# Mutating an antibody Fv against an Mrr domain protein

The target is a restriction endonuclease type IV Mrr domain-containing protein from Xanthomonadales.

Target sequence: MYSAAAWLLRAAGDTIWRGVALELERTHAPFLLAALAAGAAWSIALRLYRGDRRRRRLLDRQTGLDSIRAMHWTDFERLVGEAFRRWGYRIEETGLGGADGGVDLRLRKRGQLTLVQCKHWQSRSVGAPHVREMFGLMIHHQAQAIAIVTSGSFTRQAWTFAAGKPIELIDGRKLANMVRHLQRAGH

Starting Fv, numbered sequentially along each chain: VH: QVQLVQSGAEVKKPGASVKVSCKASGYTFKDYPMNWVRQATGQGLEWMGGMLPVTRRTGYAQKFQGRVTMTTNTAISTAYMELSSLRSEDTAVYYCVRMPFPSGPPEDPEEKFPWGQGTLVTVSS VL: QSVLTQPPSASGTPGQRVTISCSGSSSDIEYYTISWYQQLPGTAPKLLIYSDDERLSGVPDRFSGSKSGTSASLAIGGLQSEDEADYYCAASEFLFSYYMVFGGGTRLTVL

Computed backbone of the complex, before any changes:
Amino acid sequence: MYSAAAWLLRAAGDTIWRGVALELERTHAPFLLAALAAGAAWSIALRLYRGDRRRRRLLDRQTGLDSIRAMHWTDFERLVGEAFRRWGYRIEETGLGGADGGVDLRLRKRGQLTLVQCKHWQSRSVGAPHVREMFGLMIHHQAQAIAIVTSGSFTRQAWTFAAGKPIELIDGRKLANMVRHLQRAGH
Amino acid sequence: QVQLVQSGAEVKKPGASVKVSCKASGYTFKDYPMNWVRQATGQGLEWMGGMLPVTRRTGYAQKFQGRVTMTTNTAISTAYMELSSLRSEDTAVYYCVRMPFPSGPPEDPEEKFPWGQGTLVTVSS
Amino acid sequence: QSVLTQPPSASGTPGQRVTISCSGSSSDIEYYTISWYQQLPGTAPKLLIYSDDERLSGVPDRFSGSKSGTSASLAIGGLQSEDEADYYCAASEFLFSYYMVFGGGTRLTVL
């Protein structure tokens, strides 16, 4: 007859776990876990605040097209993202660095998806083949529109292809004007 | 040349539906949004909605949400606008139109953004 | 929710310059691409100006568009009797070519 021994073994196991639980409460483990969670939350909030300030300052300190052309391409993408954010677009995370085959930003406003490609080309023009490729990506992703933003210019063939389609071509002059407007509109 | 040719005038009773067609020619139909605009007699222009044929994505003006359906038959380059639950204030000329986009250097000399000739829809009891 | 406001009427004598305004809030109209349409009596509208200030091919040089602040303007120089028509401004949402709003229209009379 092993039932009494089995009962005692179960009771001892239950007692051990109860003792461990009481010891955790006695050592204030809940307060330590709460403190770690608060510290983690504070650290995340600080990182978000610093990132937001950097993006805002990046846009606000531009003096014109020449200052925009002088920046590193990663800052150029951040500048474009901040400009659209101030225009009321929400930027969806898409894995920057070309995971989506040349889509640098995904913008959302009123449920509508816009795909953005940034070309930080100081002296080169963006041609029709690049615009056509982005239009194909718009169709593949079922997006409502596309935008191509360059610090340079577009060829006439690029403009001709885009005409009448949901394609926004933003050259360096237009971008500089947009940035200047956003600086004046404040903040 | 870009042309938009619409179906003929229609007379409908209140509560009925109307489906206006717009046959396009002279361009790659699937790649360009088609828009619908109406104008009641003596009144201004009112945008109803638009559709991009290749993706079938639509955008309707809030006033018509739930009553309007825009579709296409890409094989025959034809767009359709259907308006349901017709009322007498829906009496208007209905136009299909290509809208200009984007901003940029001057276009080549041919007009690329025509309007259809219009379709009069009369709603009377 | 953009509303474009135009004066209901305008007038001028032949040879005069007439300006038709199109107003909205600063956040709306500056972010929009403005077009101008002419509608002769009994006809479908025709595009005159797109992209704020670009004349469509075949439109006379005396038609010009501009946009500044919260308003856009259509100017008609050297006014002629055939310019008597209804004029509409239209705004397309930035990055959204098939979402648009029309102004109420302006009836131009040539005296």

All structures and binding outcomes here are model predictions, not measurements.

Step 1. The model predicts much weaker binding for VH Ser103Thr with VL Tyr99Arg than for the starting design, our first reference. Beforehand, Ser103 in CDR-H3 grazes the target's Trp159 and Glu168, and Tyr99 in CDR-L3 brushes its Gln112. The variant has no reliable bound structure, and such slight contacts do not explain the loss. The reference stays.

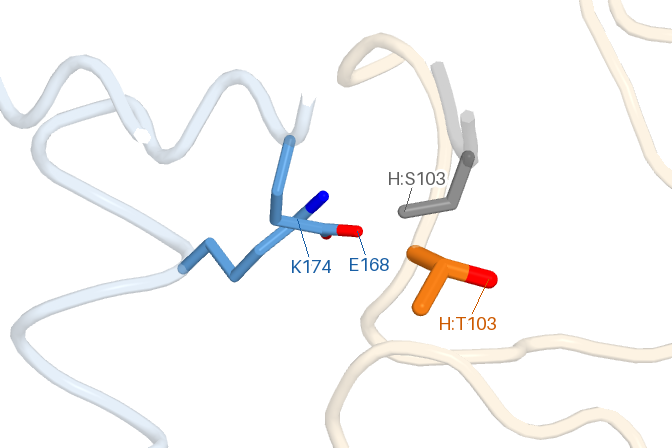
VH Ser103Thr near target Glu168 and Lys174, with the old side chain gray, the new one orange and target residues blue. Throughout, dashed lines are the polar contacts of just the one model drawn; the description keeps to bonds found in a majority of the models.

Step 2. Next come VH Pro33Thr and VL Tyr99Phe, and predicted affinity worsens sharply. Pro33 in CDR-H1 rests against the target's Pro166, a nonpolar contact that threonine may suit less well, while the VL mutation removes only a hydroxyl. The model cannot place this variant with confidence, so either could be responsible. Neither is kept.

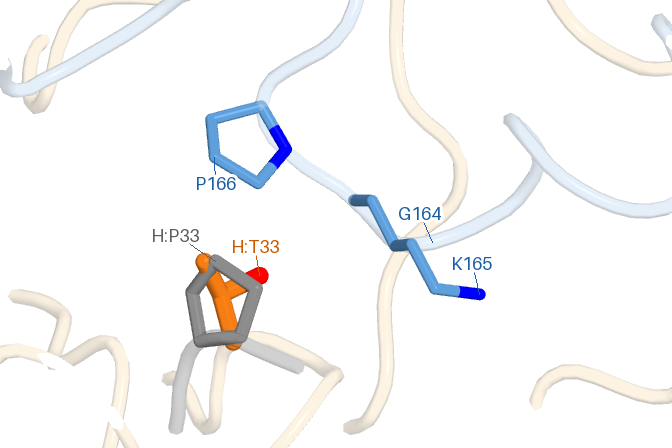
VH Pro33Thr beside target Gly164, Lys165 and Pro166.

Step 3. For predicted binding, VH Pro106Val with VL Phe94Leu is beneficial. In CDR-H3, Pro106 skims the target's Arg156, whereas valine lightly meets Trp159 and Ala163, and neighboring VH Glu107 now packs against Arg156. Removing proline may let the loop settle along this helix. VL Leu94 gives up phenylalanine's contacts with target Phe84, Ile170 and Met178, but retains Trp87, Glu168 and a backbone hydrogen bond to Tyr89. The pair becomes the reference, with the credit undivided.

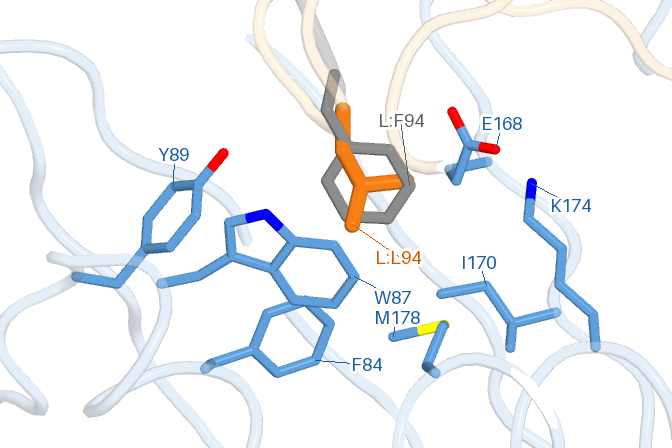
VL Phe94Leu among target Phe84, Trp87, Tyr89, Glu168, Ile170 and Met178.

Step 4. With VH Gly104Ser and VL Leu94Glu, predicted affinity goes far down. Leu94 lies against the target's Trp87 and Glu168, so glutamate would put a negative charge beside an aromatic ring and another acid. Gly104 only grazes target Trp159, but serine could restrict the loop's shape. Both explanations are inferences, since no dependable complex emerges. The reference is unchanged.

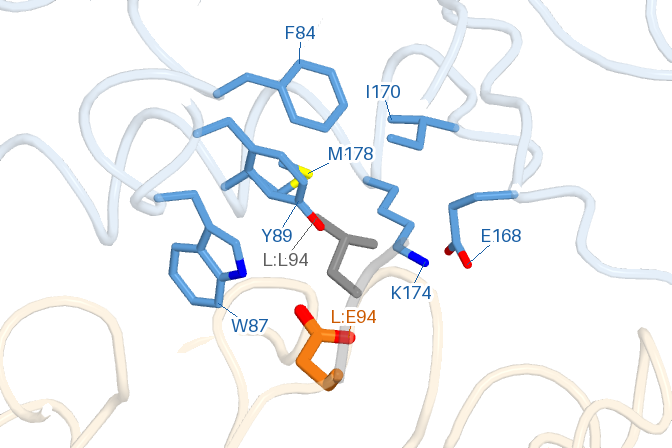
VL Leu94Glu near target Trp87, Tyr89 and Glu168.

Step 5. VH Asp31Phe with VH Ser103Thr appears, in the model, to compromise binding severely. Asp31 in CDR-H1 sits against the target's helical Phe135, and Ser103 now just reaches its Ala163 and Gly164. An aromatic partner for Phe135 sounds reasonable, yet the variant finds no convincing placement and is dropped. Ser103Thr has now featured in two large losses, though never alone.

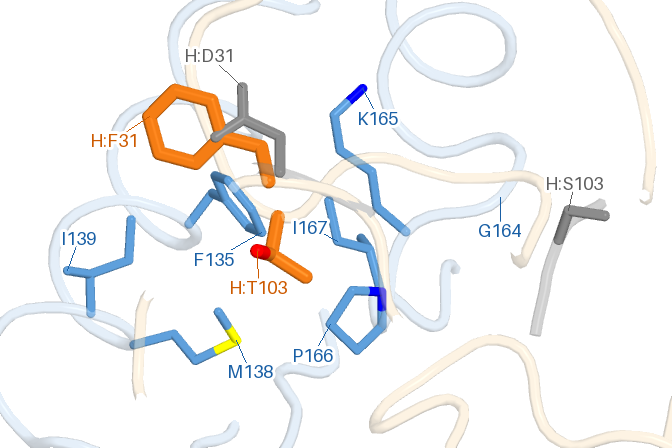
VH Asp31Phe and Ser103Thr laid onto the reference pose, with target Phe135, Ile139 and Gly164 to Ile167.

Step 6. The model output for VH Asp31Trp with VL Tyr99Gln is greatly impaired binding. Trp31 keeps the contact with target Phe135 and adds Ile139, while Gln99 trades packing on Gln112 for a hydrogen bond to Arg110. Elsewhere, VL Asp28 loses its hydrogen bond to the target's His181, and VL Tyr31 loses its packing there. Local gains may thus come at the cost of how the whole Fv sits. Both mutations are discarded.

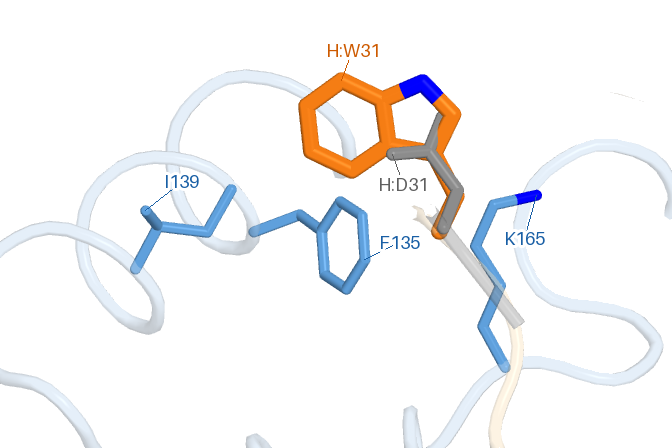
VH Asp31Trp with target Phe135, Ile139 and Lys165.

Step 7. Next come VH Arg57Lys and VH Glu107Asp, and predicted affinity improves. In CDR-H2, Arg57 hydrogen-bonds to the backbone of target Gln142 and packs on Gln144, whereas lysine lies against both glutamines. Asp107 keeps glutamate's packing on target Arg156 and adds a salt bridge, perhaps because the shorter acid positions its charge better. That is a plausible source of the gain, although neither mutation is tested alone. Both enter the reference.

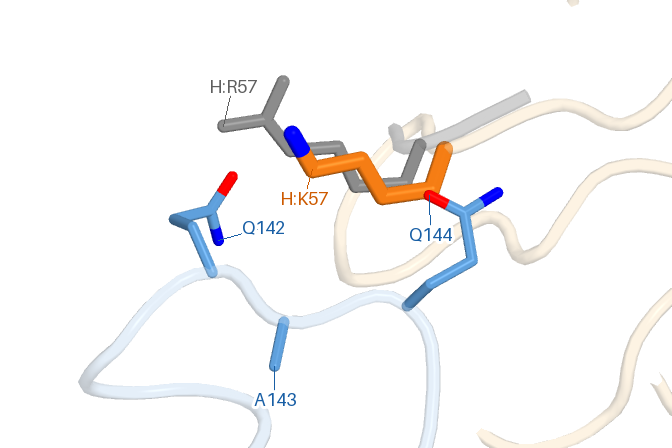
VH Arg57Lys beside target Gln142, Ala143 and Gln144.

Step 8. For predicted binding, VH Pro102Val with VH Glu111Phe is roughly neutral. Pro102 only brushes the target's Ala163 and Gly164, and Glu111 has no lasting contact. Both new CDR-H3 side chains pack on Ala163, but VL Asp28 loses its hydrogen bond to target His181. Alanine offers little surface to bury, which may limit the return. The reference stands.

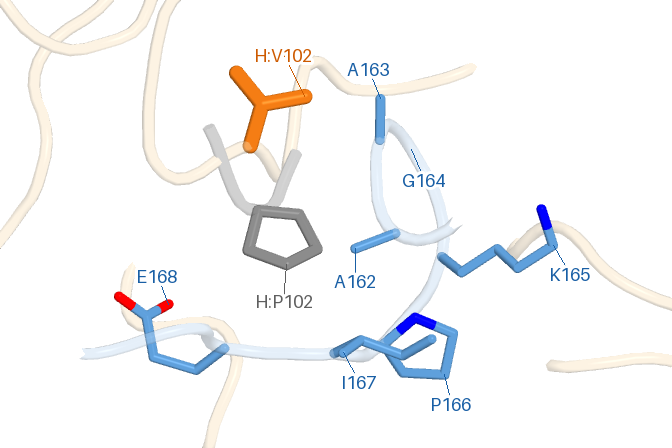
VH Pro102Val along the target stretch from Ala162 to Glu168.

Step 9. With VL Tyr31Phe and VL Leu94Pro, predicted affinity stays about flat. In CDR-L1, Phe31 keeps tyrosine's contacts with target Trp87 and His181 and adds Met178, suggesting that the ring matters more than the hydroxyl. Pro94 loses target Glu168 but retains Trp87 and the backbone hydrogen bond to Tyr89. Position 94 therefore seems to accept several nonpolar shapes. Neither mutation is carried forward.

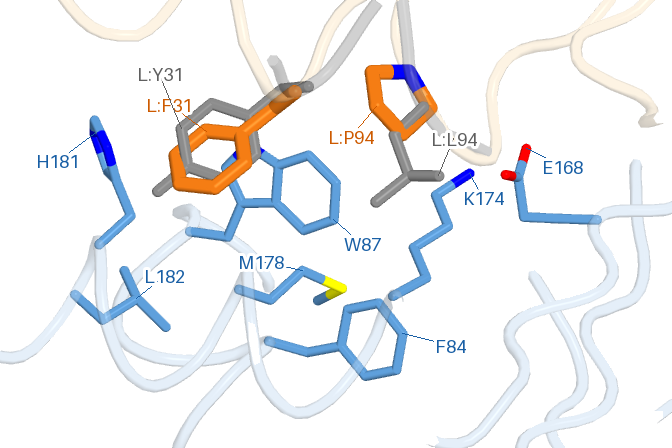
VL Tyr31Phe and Leu94Pro with target Phe84, Trp87, Glu168, Met178 and His181.

Step 10. VH Pro102Val with VL Glu93Asp appears about neutral in the model. Val102 again packs on target Ala163, and VH Ser103 gains a hydrogen bond to Glu168. Glu93 forms salt bridges with target Lys109 and Arg110, which the shorter aspartate apparently cannot reach. VL Asp28 also parts from target His181, and VL Leu95 from Thr114. Gains may offset losses, or those salt bridges may contribute little. The reference stays.

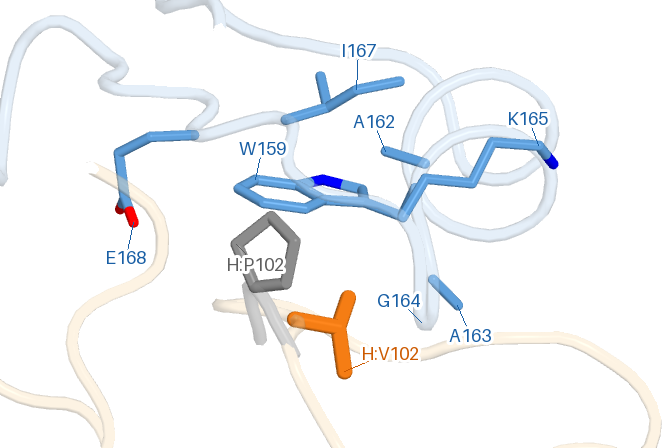
VH Pro102Val near target Trp159, Ala163, Gly164 and Glu168.

Step 11. The model output for VH Asp31Lys with VH Lys57Arg is heavily impaired binding. The mutations reverse the charge beside target Phe135 and restore arginine beside Gln142 and Gln144, and no trustworthy complex results. Earlier references accommodate Arg57, so suspicion falls mainly on Lys31. Every replacement tried for Asp31 is larger and removes its negative charge, and either feature could matter. The pair is dropped.

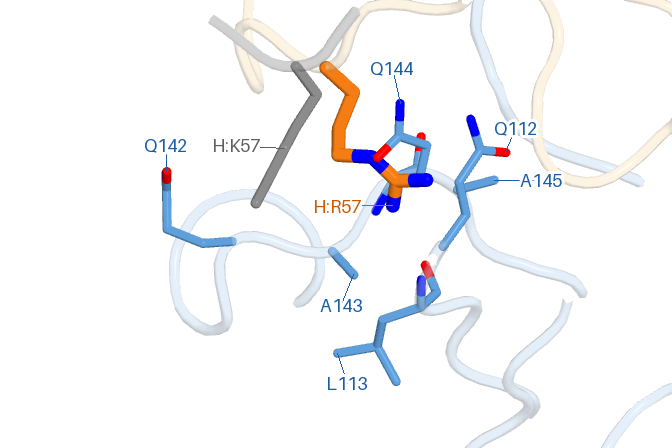
VH Lys57Arg laid onto the reference pose, near target Gln142, Ala143 and Gln144.

Step 12. Next come VH Pro33Ile and VL Thr33Tyr, and predicted affinity improves. Ile33 keeps proline's packing on target Pro166, adds Lys165 and forms a backbone-to-backbone hydrogen bond with Gly164. Unlike proline, it has an amide hydrogen to donate. So does the threonine of step 2, so the nonpolar side chain or the partner mutation probably matters too. VL Tyr33 hydrogen-bonds to target Lys174, where threonine made no steady contact. Meanwhile, VH Lys57 gains a hydrogen bond to the target's Gln142 backbone, and VH Phe113 leaves Gly164. This pair becomes the reference.

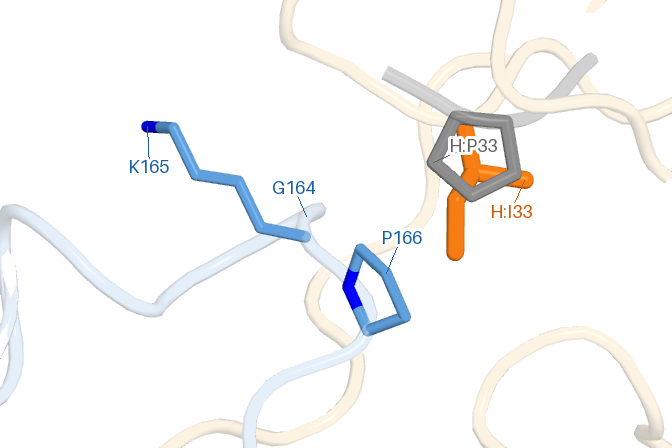
VH Pro33Ile against target Gly164, Lys165 and Pro166.

Step 13. For predicted binding, VH Tyr32His with VH Pro102Val is essentially neutral. His32 preserves tyrosine's packing and hydrogen bond with target Lys165, and exchanges packing on Gly164 for a hydrogen bond to the Ala163 backbone. Val102 shifts from target Ile167 to Trp159 and Ala163. The backbone bond to target Gly164 passes from VH Phe101 to Pro100, and VL Leu95 gains one to Tyr89, but VL Tyr33 loses Lys174. Contacts seem rearranged more than strengthened, and the reference holds.

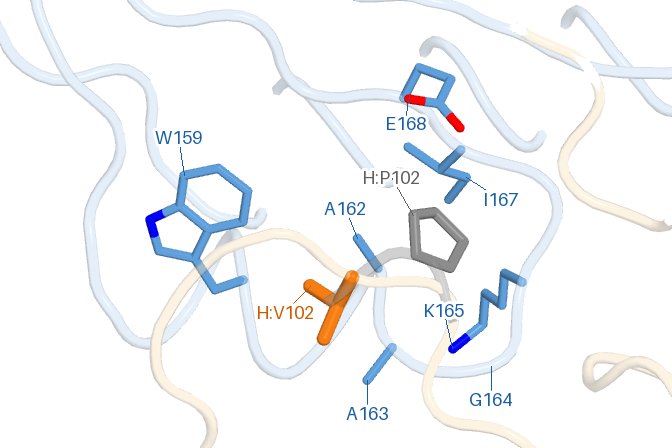
VH Pro102Val with target Trp159, Ala163 and Ile167.

Step 14. With VH Leu52Arg and VL Leu95Thr, predicted affinity goes steeply down. Leu52 in CDR-H2 covers the target's Pro166, and Leu95 nestles among its Phe84, Tyr89, Ala147 and Glu168. A charged arginine and a small polar threonine would each be expected to fit these largely nonpolar sites poorly. The model yields no credible complex, and neither mutation is kept.

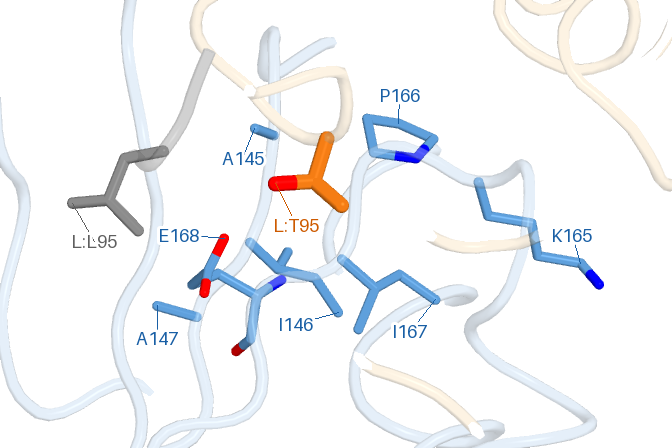
VL Leu95Thr laid onto the reference pose, near target Ala147 and Glu168.

The best design is the reference from step 12, predicted to bind far better than the start. It carries VH Pro33Ile, Arg57Lys, Pro106Val and Glu107Asp, plus VL Thr33Tyr and Phe94Leu.

Final sequence: VH: QVQLVQSGAEVKKPGASVKVSCKASGYTFKDYIMNWVRQATGQGLEWMGGMLPVTRKTGYAQKFQGRVTMTTNTAISTAYMELSSLRSEDTAVYYCVRMPFPSGPVDDPEEKFPWGQGTLVTVSS VL: QSVLTQPPSASGTPGQRVTISCSGSSSDIEYYYISWYQQLPGTAPKLLIYSDDERLSGVPDRFSGSKSGTSASLAIGGLQSEDEADYYCAASELLFSYYMVFGGGTRLTVL

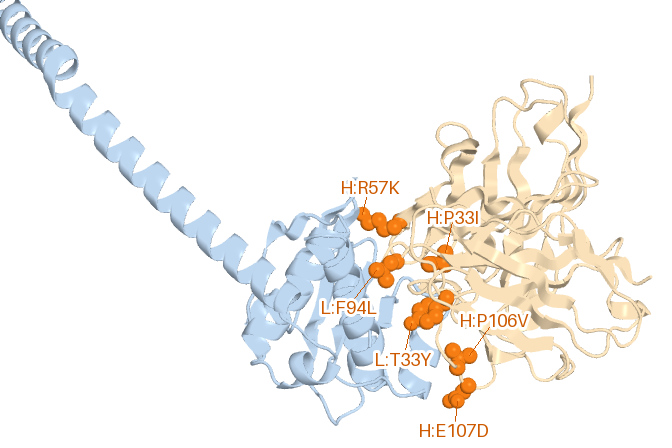
The final complex, with the target pale blue, the Fv pale orange and the mutated side chains as orange spheres.

Against this target, the predictions favor nonpolar side chains at VH 33 and 52 over its Pro166, with backbone hydrogen bonds to Gly164 and a hydrogen-bonding ring at VH 32 for Lys165. They favor VH Val106 against target Trp159, Asp107 opposite Arg156, and Lys57 along Gln142 and Gln144. In VL, they favor nonpolar residues at 94 and 95 for the target's Phe84, Trp87 and Tyr89 patch, an aromatic at 31 near His181, and tyrosine at 33 to reach Lys174.

Extra packing on target Ala163 brings no clear predicted gain. Since all mutations come in pairs, the warnings are provisional: avoid charged or polar replacements at VH 52 and VL 94 and 95, and leave VH Asp31, Ser103, Gly104 and VL Tyr99 as they are.